# Side-chain swaps in an antibody Fv against a LytTR-type domain

The starting design was an antibody Fv modelled with both variable domains resting on an HTH LytTR-type domain-containing protein from Bacteroidota.

Starting design: VH: QITLKESGPTLVKPTQTLTLTCTFSGFSPSDLVVKDSWIRQPPGKALEWLASIEWTDLKHYNPSLKSRLTVTKDTSKNQVVLTMTNMDPVDTATYYCARTDPLMRSYWGQGTLVTVSS VL: DIQMTQSPSSLSTSVGDRVTITCRASQDIGDLVAWYQQKPGKAPKLLIYDADELASGVASRFSGSGSGTDFTFTISSLQPEDVATYFCQQYNNDAYTFGQGTKLEIK

Target sequence, possibly a single domain of the protein: MSDNTSLLDKHKQFQKVSIPTQEGFELISISEIMYLEASNSYTTFYLEGKKQLVATKNIGFYEEELQADPFLRIHQSYMVNINKIKRYVKADNGYVILTTGQPIRVSRSKKEELLEFFKLRRSPNKNP

Modelled complex:
Amino acid sequence: MSDNTSLLDKHKQFQKVSIPTQEGFELISISEIMYLEASNSYTTFYLEGKKQLVATKNIGFYEEELQADPFLRIHQSYMVNINKIKRYVKADNGYVILTTGQPIRVSRSKKEELLEFFKLRRSPNKNP
Amino acid sequence: QITLKESGPTLVKPTQTLTLTCTFSGFSPSDLVVKDSWIRQPPGKALEWLASIEWTDLKHYNPSLKSRLTVTKDTSKNQVVLTMTNMDPVDTATYYCARTDPLMRSYWGQGTLVTVSS
Amino acid sequence: DIQMTQSPSSLSTSVGDRVTITCRASQDIGDLVAWYQQKPGKAPKLLIYDADELASGVASRFSGSGSGTDFTFTISSLQPEDVATYFCQQYNNDAYTFGQGTKLEIK
């Protein structure tokens, strides 16, 4: 996220999403969401504090529902909150590390898109 | 060195409850985002997944065996425990524990043969 | 749940030959398939994940391909140490399933 995040962008961080579960619906803040993992027709939301929530919709539904910002699909199994990415590591076929230290692998087809994301957020370098 | 070791009885009588413990050694404290699984293999047959437990304590069970299975973990002891009730001779198999992470690094124990007979 | 049908069940071929083993999933699983090697008396060893990614430390003669329902595992030039049983595994859901295995032998 840039230093000049607009008020609308900051408002999105406080928004809640309604997640259908086996037991009903759960309201969770977007800022609590670290990443999503696909399990066929279900999706696990991994939240801050080592908590999880199993949604009864597939990850493709959430890819459309959340429509990118701040989430990025980086693998068939994974969709990450971009505000929770700490860094990208080139080794071991490429992966991101989240602010919690969690590693998430990036599919080959998504690497270029993800790397362009990091290039756009780099500060200009005065020296070589 | 990184190791997983299955421990528990090697001979169980029919109807008894099997309890197996997997002990993890050599993992870094920062390697906490893992999924641990129990998989069995009857002699000469295919692997059959039994249960998994995630670092968040989320659990998954083989649907055909779910009523007989319980998986738990004790992070202070670096252990994962499988309990399987009402053992039968058809449950004779080598039982493995395995660990995977989101990078698909995969670690298996050497396995323990559990024989179910009178 | 998701069935993995592996073929052939056994294969006998010569050192240096190209080996091909296939798995078919009962539904679309994208690229969420792994291939394992298991030698007698040993636990399985992961060779390939996400259909075509080579696991760390695995020889480059091993490869995988496929997407959707049809997956192929290849050994480009068979070596004596490759005698083993090979399994595919799906992880499209949390209820993992394995192919029945392919026993690979040298003539």
């Amino acid at each position: 996220m840039s230093d000049n995040t607009s008020l609308l962008d900051k408002h999105k961080q406080f928004q809640k999403v309604s997640i259908p579960t086996q037991e009903g619906f759960e309201l969770i803040s977007i800022s609590e969401i670290m990443y999503l993992e696909a399990s066929n027709s279900y999706t696990t939301f991994y939240l801050e504090g080592k908590k999880q929530l199993v949604a009864t919709k597939n990850i493709g539904f959430y890819e459309e529902e959340l429509q990118a910002d701040p989430f990025l699909r980086i693998h068939q199994s994974y969709m990450v909150n971009i505000n929770k990415i700490k860094r990208y590591v080139k080794a071991d076929n490429g992966y991101v590390i989240l602010t919690t230290g969690q590693p998430i692998r990036v599919s080959r087809s998504k690497k270029e898109e993800l790397l362009e994301f990091f290039k756009l957020r780099r500060s200009p370098n005065k020296n070589p | 060195q990184i190791t997983l070791k299955e421990s528990g009885p090697t001979l169980v009588k029919p109807t008894q409850t099997l309890t197996l413990t997997c002990t993890f050694s050599g993992f870094s404290p920062s390697d906490l985002v893992v999924k641990d699984s129990w998989i069995r293999q009857p002699p000469g047959k295919a692997l059959e997944w039994l249960a998994s437990i995630e670092w968040t304590d989320l659990k998954h069970y083989n649907p055909s065996l779910k009523s007989r299975l319980t998986v738990t973990k004790d992070t202070s002891k670096n252990q994962v425990v499988l309990t399987m009730t009402n053992m039968d001779p058809v449950d004779t198999a080598t039982y493995y524990c395995a660990r995977t992470d989101p990078l698909m690094r995969s670690y298996w124990g050497q396995g323990t043969l559990v024989t179910v007979s009178s | 749940d998701i069935q993995m049908t592996q073929s052939p069940s056994s294969l006998s071929t010569s050192v240096g030959d190209r080996v091909t083993i296939t798995c078919r999933a009962s539904q679309d699983i994208g690229d969420l398939v792994a291939w394992y090697q298991q030698k007698p008396g040993k636990a399985p060893k992961l060779l390939i994940y996400d259909a075509d990614e080579l696991a760390s430390g695995v020889a480059s003669r091993f490869s995988g391909s496929g997407s959707g329902t049809d997956f192929t595992f290849t050994i480009s030039s068979l070596q004596p140490e490759d005698v083993a049983t090979y399994f595919c595994q799906q992880y499209n859901n949390d209820a993992y399933t394995f192919g029945q295995g392919t026993k690979l032998e040298i003539k």

Every structure and outcome here reflects a computed view of the interface, with nothing measured at the bench. Numbering is sequential along each chain. Binder residues are marked VH or VL, and all others belong to the target.

VH lay across the target's strands, with CDR-H2 against Y46, Q52 and V54, and CDR-H3 against Y95 and the stretch from P103 to R105. VL made mostly polar contacts: CDR-L1 met Q76, CDR-L3 met S39 and N40, and the acidic CDR-L2 formed salt bridges with R105 and R108. Each step began from the template, meaning the best design up to that point.

## 1. VL D31E

VL D31E gave a predicted gain and entered the template. Both residues hydrogen-bonded to Q76 through the backbone. Glutamate carries the same charge on a longer side chain, but the unchanged contact did not explain the improvement.

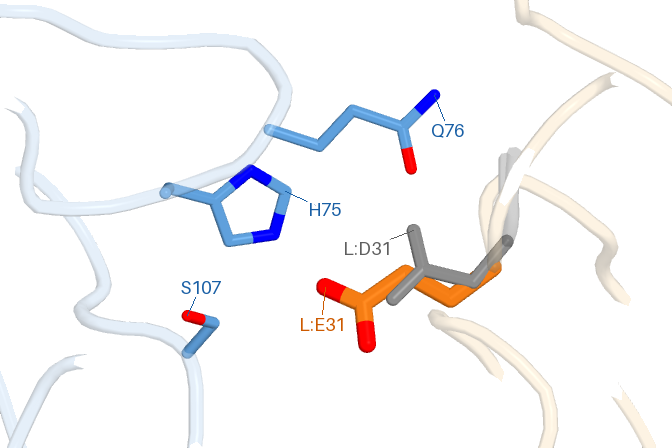
VL D31E beside target H75, Q76 and S107, with the old side chain gray, the new one orange and target residues blue. Only one of the repeated predictions is pictured each time, with dashes for its possible hydrogen bonds; the text goes by what most predictions agree on, which may be fewer bonds.

## 2. VH T56L and VL D50H

Together, VH T56L and VL D50H were expected to reduce affinity sharply, and both were discarded. The variant could not be placed reliably. In the template, VH T56 touched Y46 and hydrogen-bonded to Q52, while VL D50 hydrogen-bonded to H75 and paired with R105. Losing that salt bridge was a plausible cause, though the swaps were not separated.

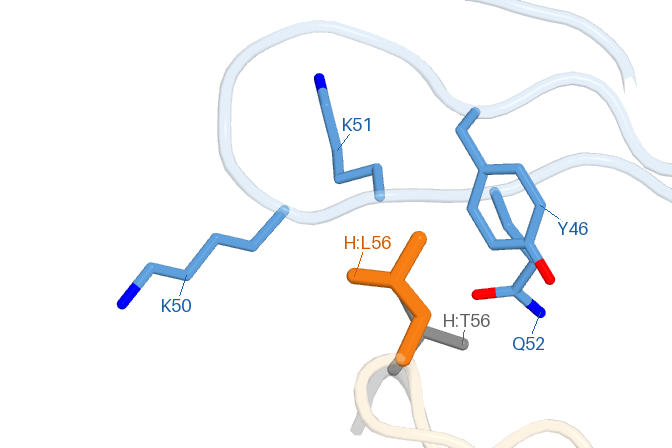
VH T56L laid onto the earlier design's pose, near target Y46, K50, K51 and Q52.

## 3. VH L58V

The calculation disfavored VH L58V, so leucine stayed. It had rested against Q52 and V54, whereas valine made no lasting contact, and nearby VH T56 lost its packing against Y46. The shorter side chain probably could not reach the target strand.

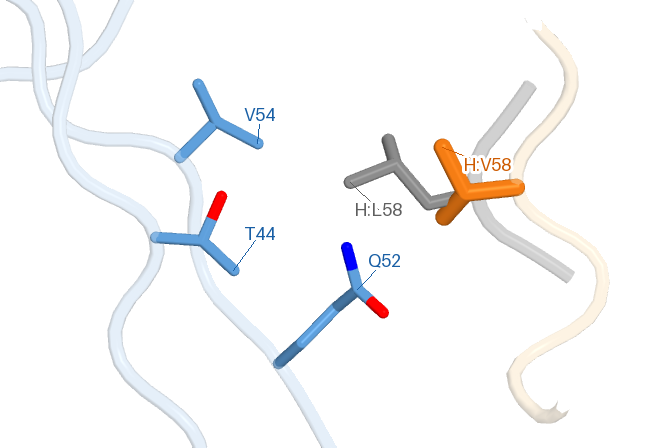
VH L58V with target T44, Q52 and V54.

## 4. VL E31H/L32Y

VL E31H/L32Y produced a large predicted loss and was dropped. Both original residues had engaged Q76, through the backbone at VL 31 and by packing at VL 32. A bulky tyrosine may have crowded this loop, but the variant had no dependable pose to confirm that or to assign blame.

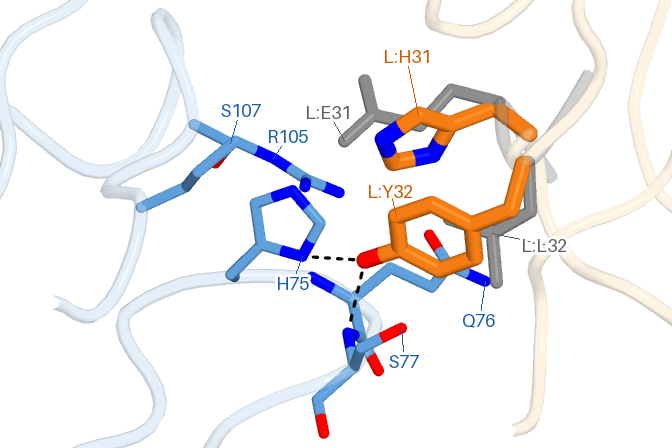
VL E31H/L32Y among target H75, Q76, S77, R105 and S107.

## 5. VH L103D and VL D94Q

For VH L103D with VL D94Q, the predicted effect was strongly negative, and the template stood. No convincing complex emerged. VH L103 had nestled against Y95, P103 and R105, and VL D94 had hydrogen-bonded to S39. Putting a charge against the tyrosine and proline rings seemed the harsher change, although either swap could have contributed.

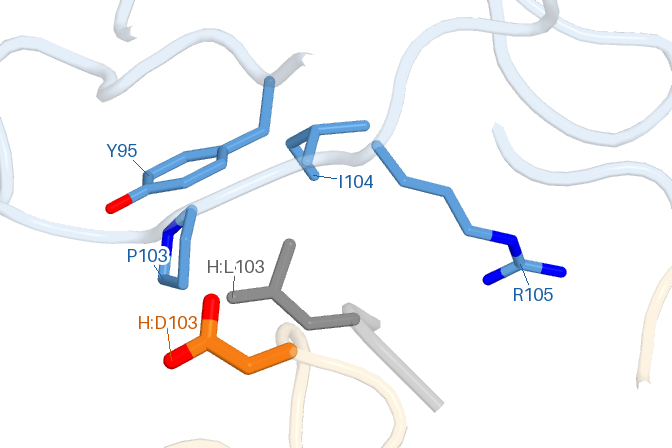
VH L103D superimposed on the earlier pose, with target Y95, P103, I104 and R105.

## 6. VL G30T/E53Q

VL G30T/E53Q was expected to reduce affinity and was not kept. Threonine packed against Q76, which glycine had only grazed, but the backbone hydrogen bonds from VL I29 and VL E31 to Q76 disappeared. VL Q53 still touched target N93 but lost the hydrogen bond to it and the salt bridge to R108. Either set of losses could have outweighed the added packing.

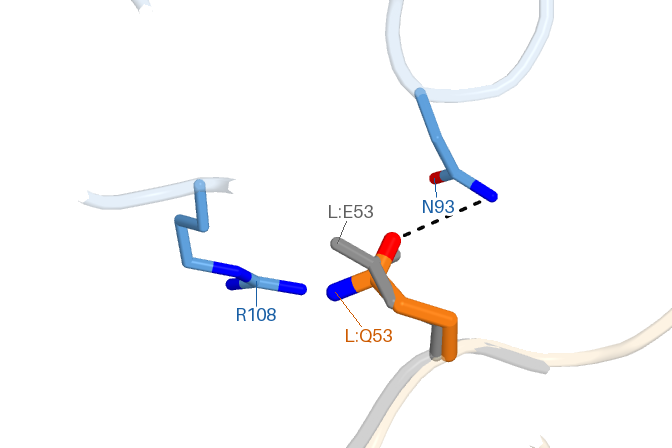
VL E53Q next to target N93 and R108.

## 7. VL L32N

A predicted loss followed VL L32N, leaving the template unchanged. Asparagine replaced leucine's packing against Q76 with a hydrogen bond, while VL I29 lost its backbone bond to the same residue. Nonpolar contact apparently seated this loop better than the new polar bond did.

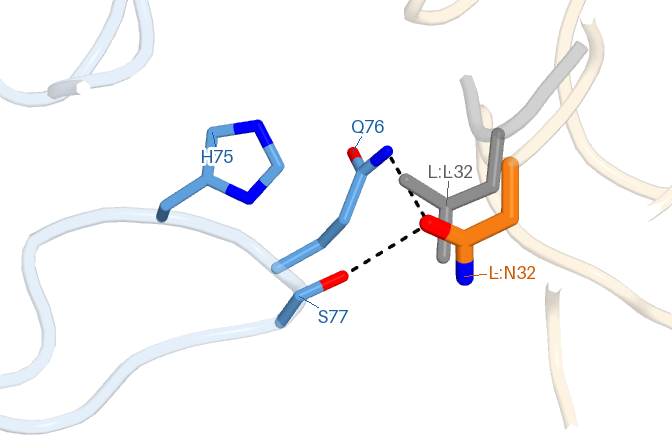
VL L32N alongside target H75, Q76 and S77.

## 8. VH E54M and VL D52Q

The pairing of VH E54M and VL D52Q was disfavored by the calculation and set aside. Methionine removed a negative charge close to E37, but gave up the hydrogen bond to Y46 and only brushed either residue. VL Q52 lay against R108 without aspartate's salt bridge. Any relief from repulsion seemingly failed to repay the lost interactions.

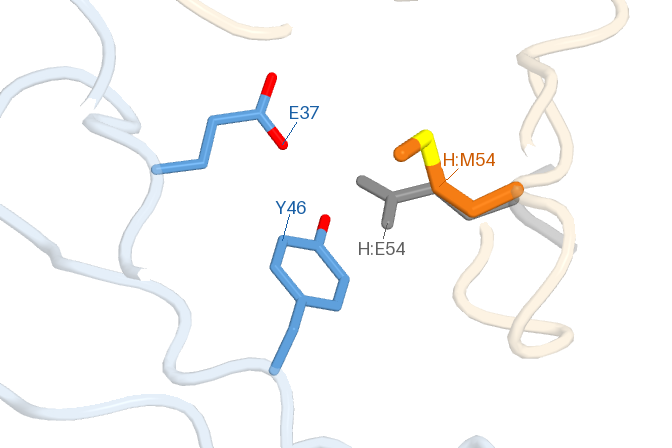
VH E54M near target E37 and Y46.

## 9. VH L103D

On its own, VH L103D was expected to reduce affinity severely and was rejected. As in step 5, the binder had no reliable placement, so this swap sufficed without VL D94Q. Although R105 offered a positive charge nearby, the patch it formed with Y95 and P103 appeared to need nonpolar cover. Aspartate is smaller than leucine and costly to strip of water.

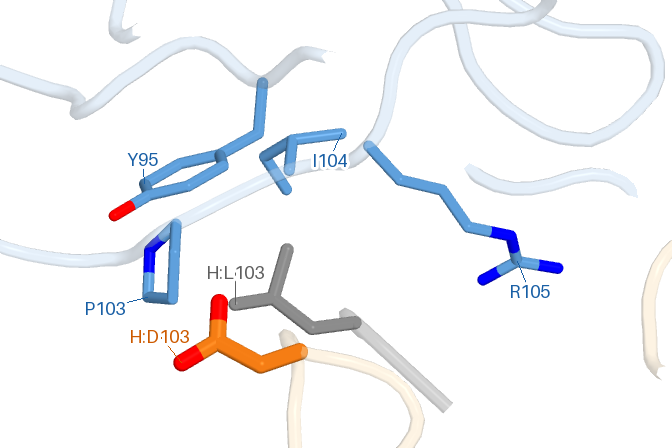
VH L103D laid onto the earlier pose beside target Y95, P103, I104 and R105.

## 10. VH V33Q/T56Y

The predicted effect of VH V33Q/T56Y was roughly neutral, and neither swap was adopted. Glutamine kept valine's contact with Q102, hydrogen-bonded to it and to Y35, and reached Y46. Tyrosine kept threonine's packing but hydrogen-bonded to T44 instead of Q52. These additions may have been offset by the loss of the VH E54 bond to Y46 and of packing by VH W55 against K50 and VH L58 against Q52.

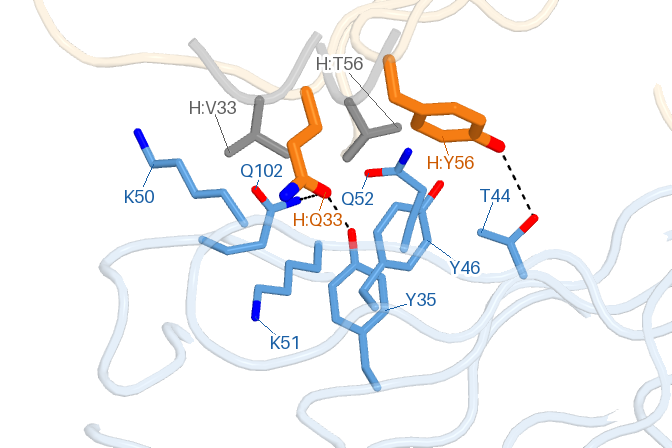
VH V33Q/T56Y with target Y35, T44, Y46, Q52 and Q102.

## 11. VL E53T/N93L

VL E53T/N93L brought a predicted loss and went no further. VL 93 only skimmed N40 before and after. VL T53 stayed against target N93 but lacked glutamate's hydrogen bond to it and salt bridge to R108. The resemblance to step 6 suggested that the glutamate mattered, though neither step isolated it.

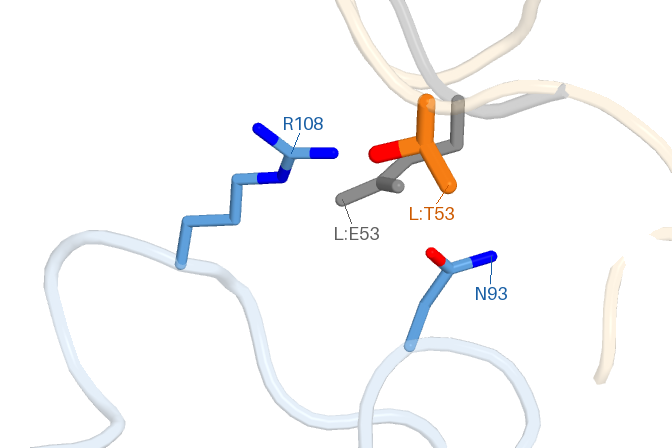
VL E53T facing target N93 and R108.

## 12. VH P102A and VL A95P

The calculation favored VH P102A with VL A95P, and both joined the template. VH A102 touched P103, giving up proline's contact with I104 and backbone bond to R105; VH L103 and VL Y49 also lost their packing against R105. VL 95 made no steady contact in either form, but neighboring VL D94 gained packing and a backbone bond with N40, and VL D52 gained a backbone bond to R108. Proline may have steadied CDR-L3, but the credit belonged to the pair.

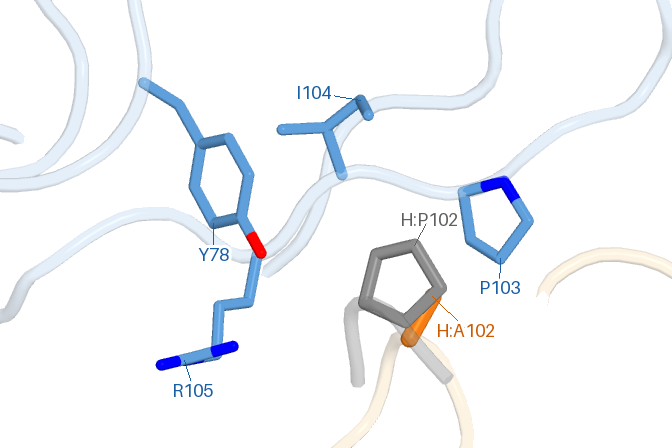
VH P102A amid target Y78, P103, I104 and R105.

## 13. VH M104Q and VL L32Q

VH M104Q plus VL L32Q gave a steep predicted loss, so the template was retained. Methionine had lain against R105 and leucine against Q76. Replacing both with polar amides presumably weakened that packing, but the variant's pose was too uncertain to show how.

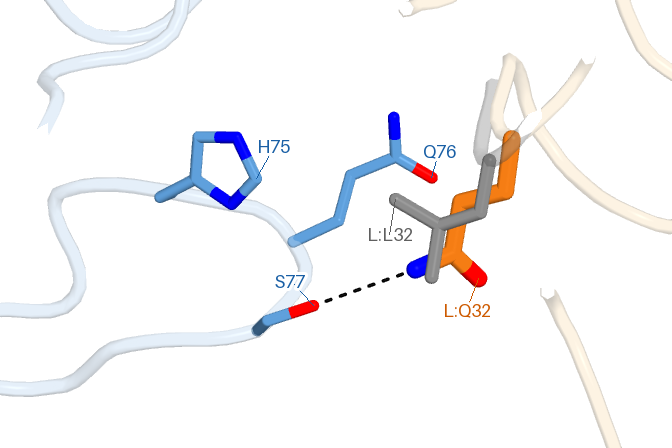
VL L32Q beside target H75, Q76 and S77.

## 14. VH T56L/A102S

VH T56L/A102S was expected to enhance affinity and became the template. Leucine packed against K51 and Q52, surrendering threonine's Y46 contact and Q52 hydrogen bond. Where alanine had simply touched P103, serine hydrogen-bonded to Q102 and the P103 backbone, and its own backbone bonded to R105. VH L32 and VH V33 also gained contacts, so the pair may have settled VH more closely onto the strands. Leucine's acceptance here cast suspicion on VL D50H in step 2, albeit in a different background.

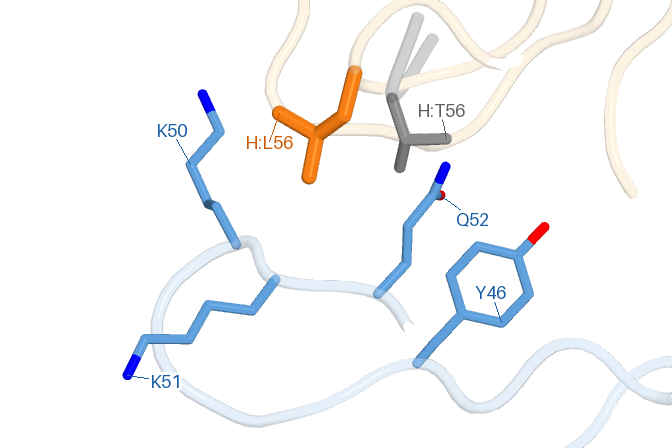
VH T56L with target Y46, K50, K51 and Q52.

## 15. VL E31R

VL E31R left predicted affinity about level, and glutamate remained. The backbone bond to Q76 survived the charge reversal, and new packing by VH L32 against G101 and VH L56 against K50 brought no clear benefit. Negative charge thus seemed unnecessary here. Both longer residues may have suited the site better than aspartate, for reasons the contacts did not reveal.

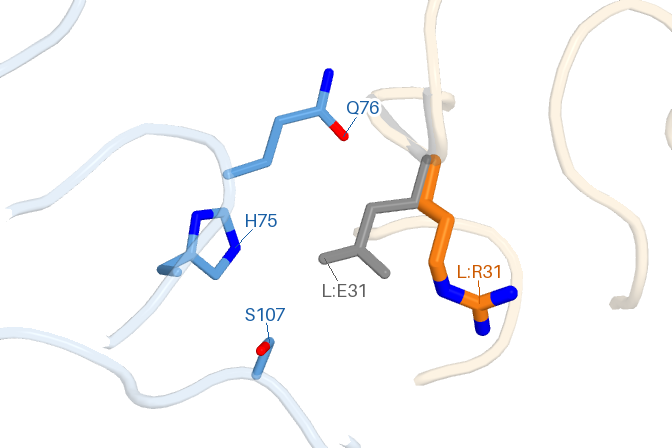
VL E31R near target H75, Q76 and S107.

## 16. VH L58I and VL L54D

The calculation was essentially indifferent to VH L58I with VL L54D, and neither was carried forward. Isoleucine kept the V54 contact and added Q52, consistent with valine having been too small in step 3. VL 54 bonded to target N93 through its backbone either way, which may explain its tolerance of a very different side chain.

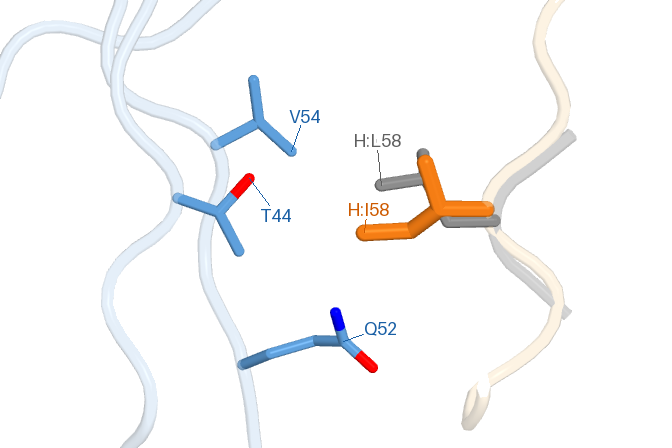
VH L58I alongside target T44, Q52 and V54.

## The final design and the target's preferences

The best design came from step 14. It carried VH T56L/P102S and VL D31E/A95P, a large predicted gain over the start.

Final design: VH: QITLKESGPTLVKPTQTLTLTCTFSGFSPSDLVVKDSWIRQPPGKALEWLASIEWLDLKHYNPSLKSRLTVTKDTSKNQVVLTMTNMDPVDTATYYCARTDSLMRSYWGQGTLVTVSS VL: DIQMTQSPSSLSTSVGDRVTITCRASQDIGELVAWYQQKPGKAPKLLIYDADELASGVASRFSGSGSGTDFTFTISSLQPEDVATYFCQQYNNDPYTFGQGTKLEIK

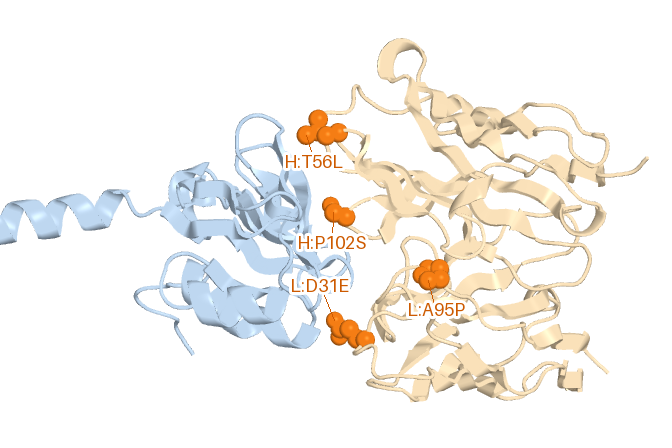
The whole final complex, with the target pale blue, the binder pale orange and side chains that differ from the start as orange spheres.

The predictions favored nonpolar packing at the positions tested most directly: leucine at VH 103 against Y95, P103 and R105, leucine at VL 32 against Q76, and leucine or isoleucine at VH 58 against V54. Paired swaps suggested, less firmly, keeping VH M104 against R105 and acidic side chains at VL 50, 52 and 53 to meet R105 and R108. A small hydrogen-bonding residue at VH 102, leucine at VH 56 and proline at VL 95 were favored in combination, while VL 31 accepted glutamate or arginine.

The changes to avoid, by the same predictions, were aspartate at VH 103, a polar replacement at VL 32, a smaller side chain at VH 58, and removal of the CDR-L2 charges facing the target's arginines.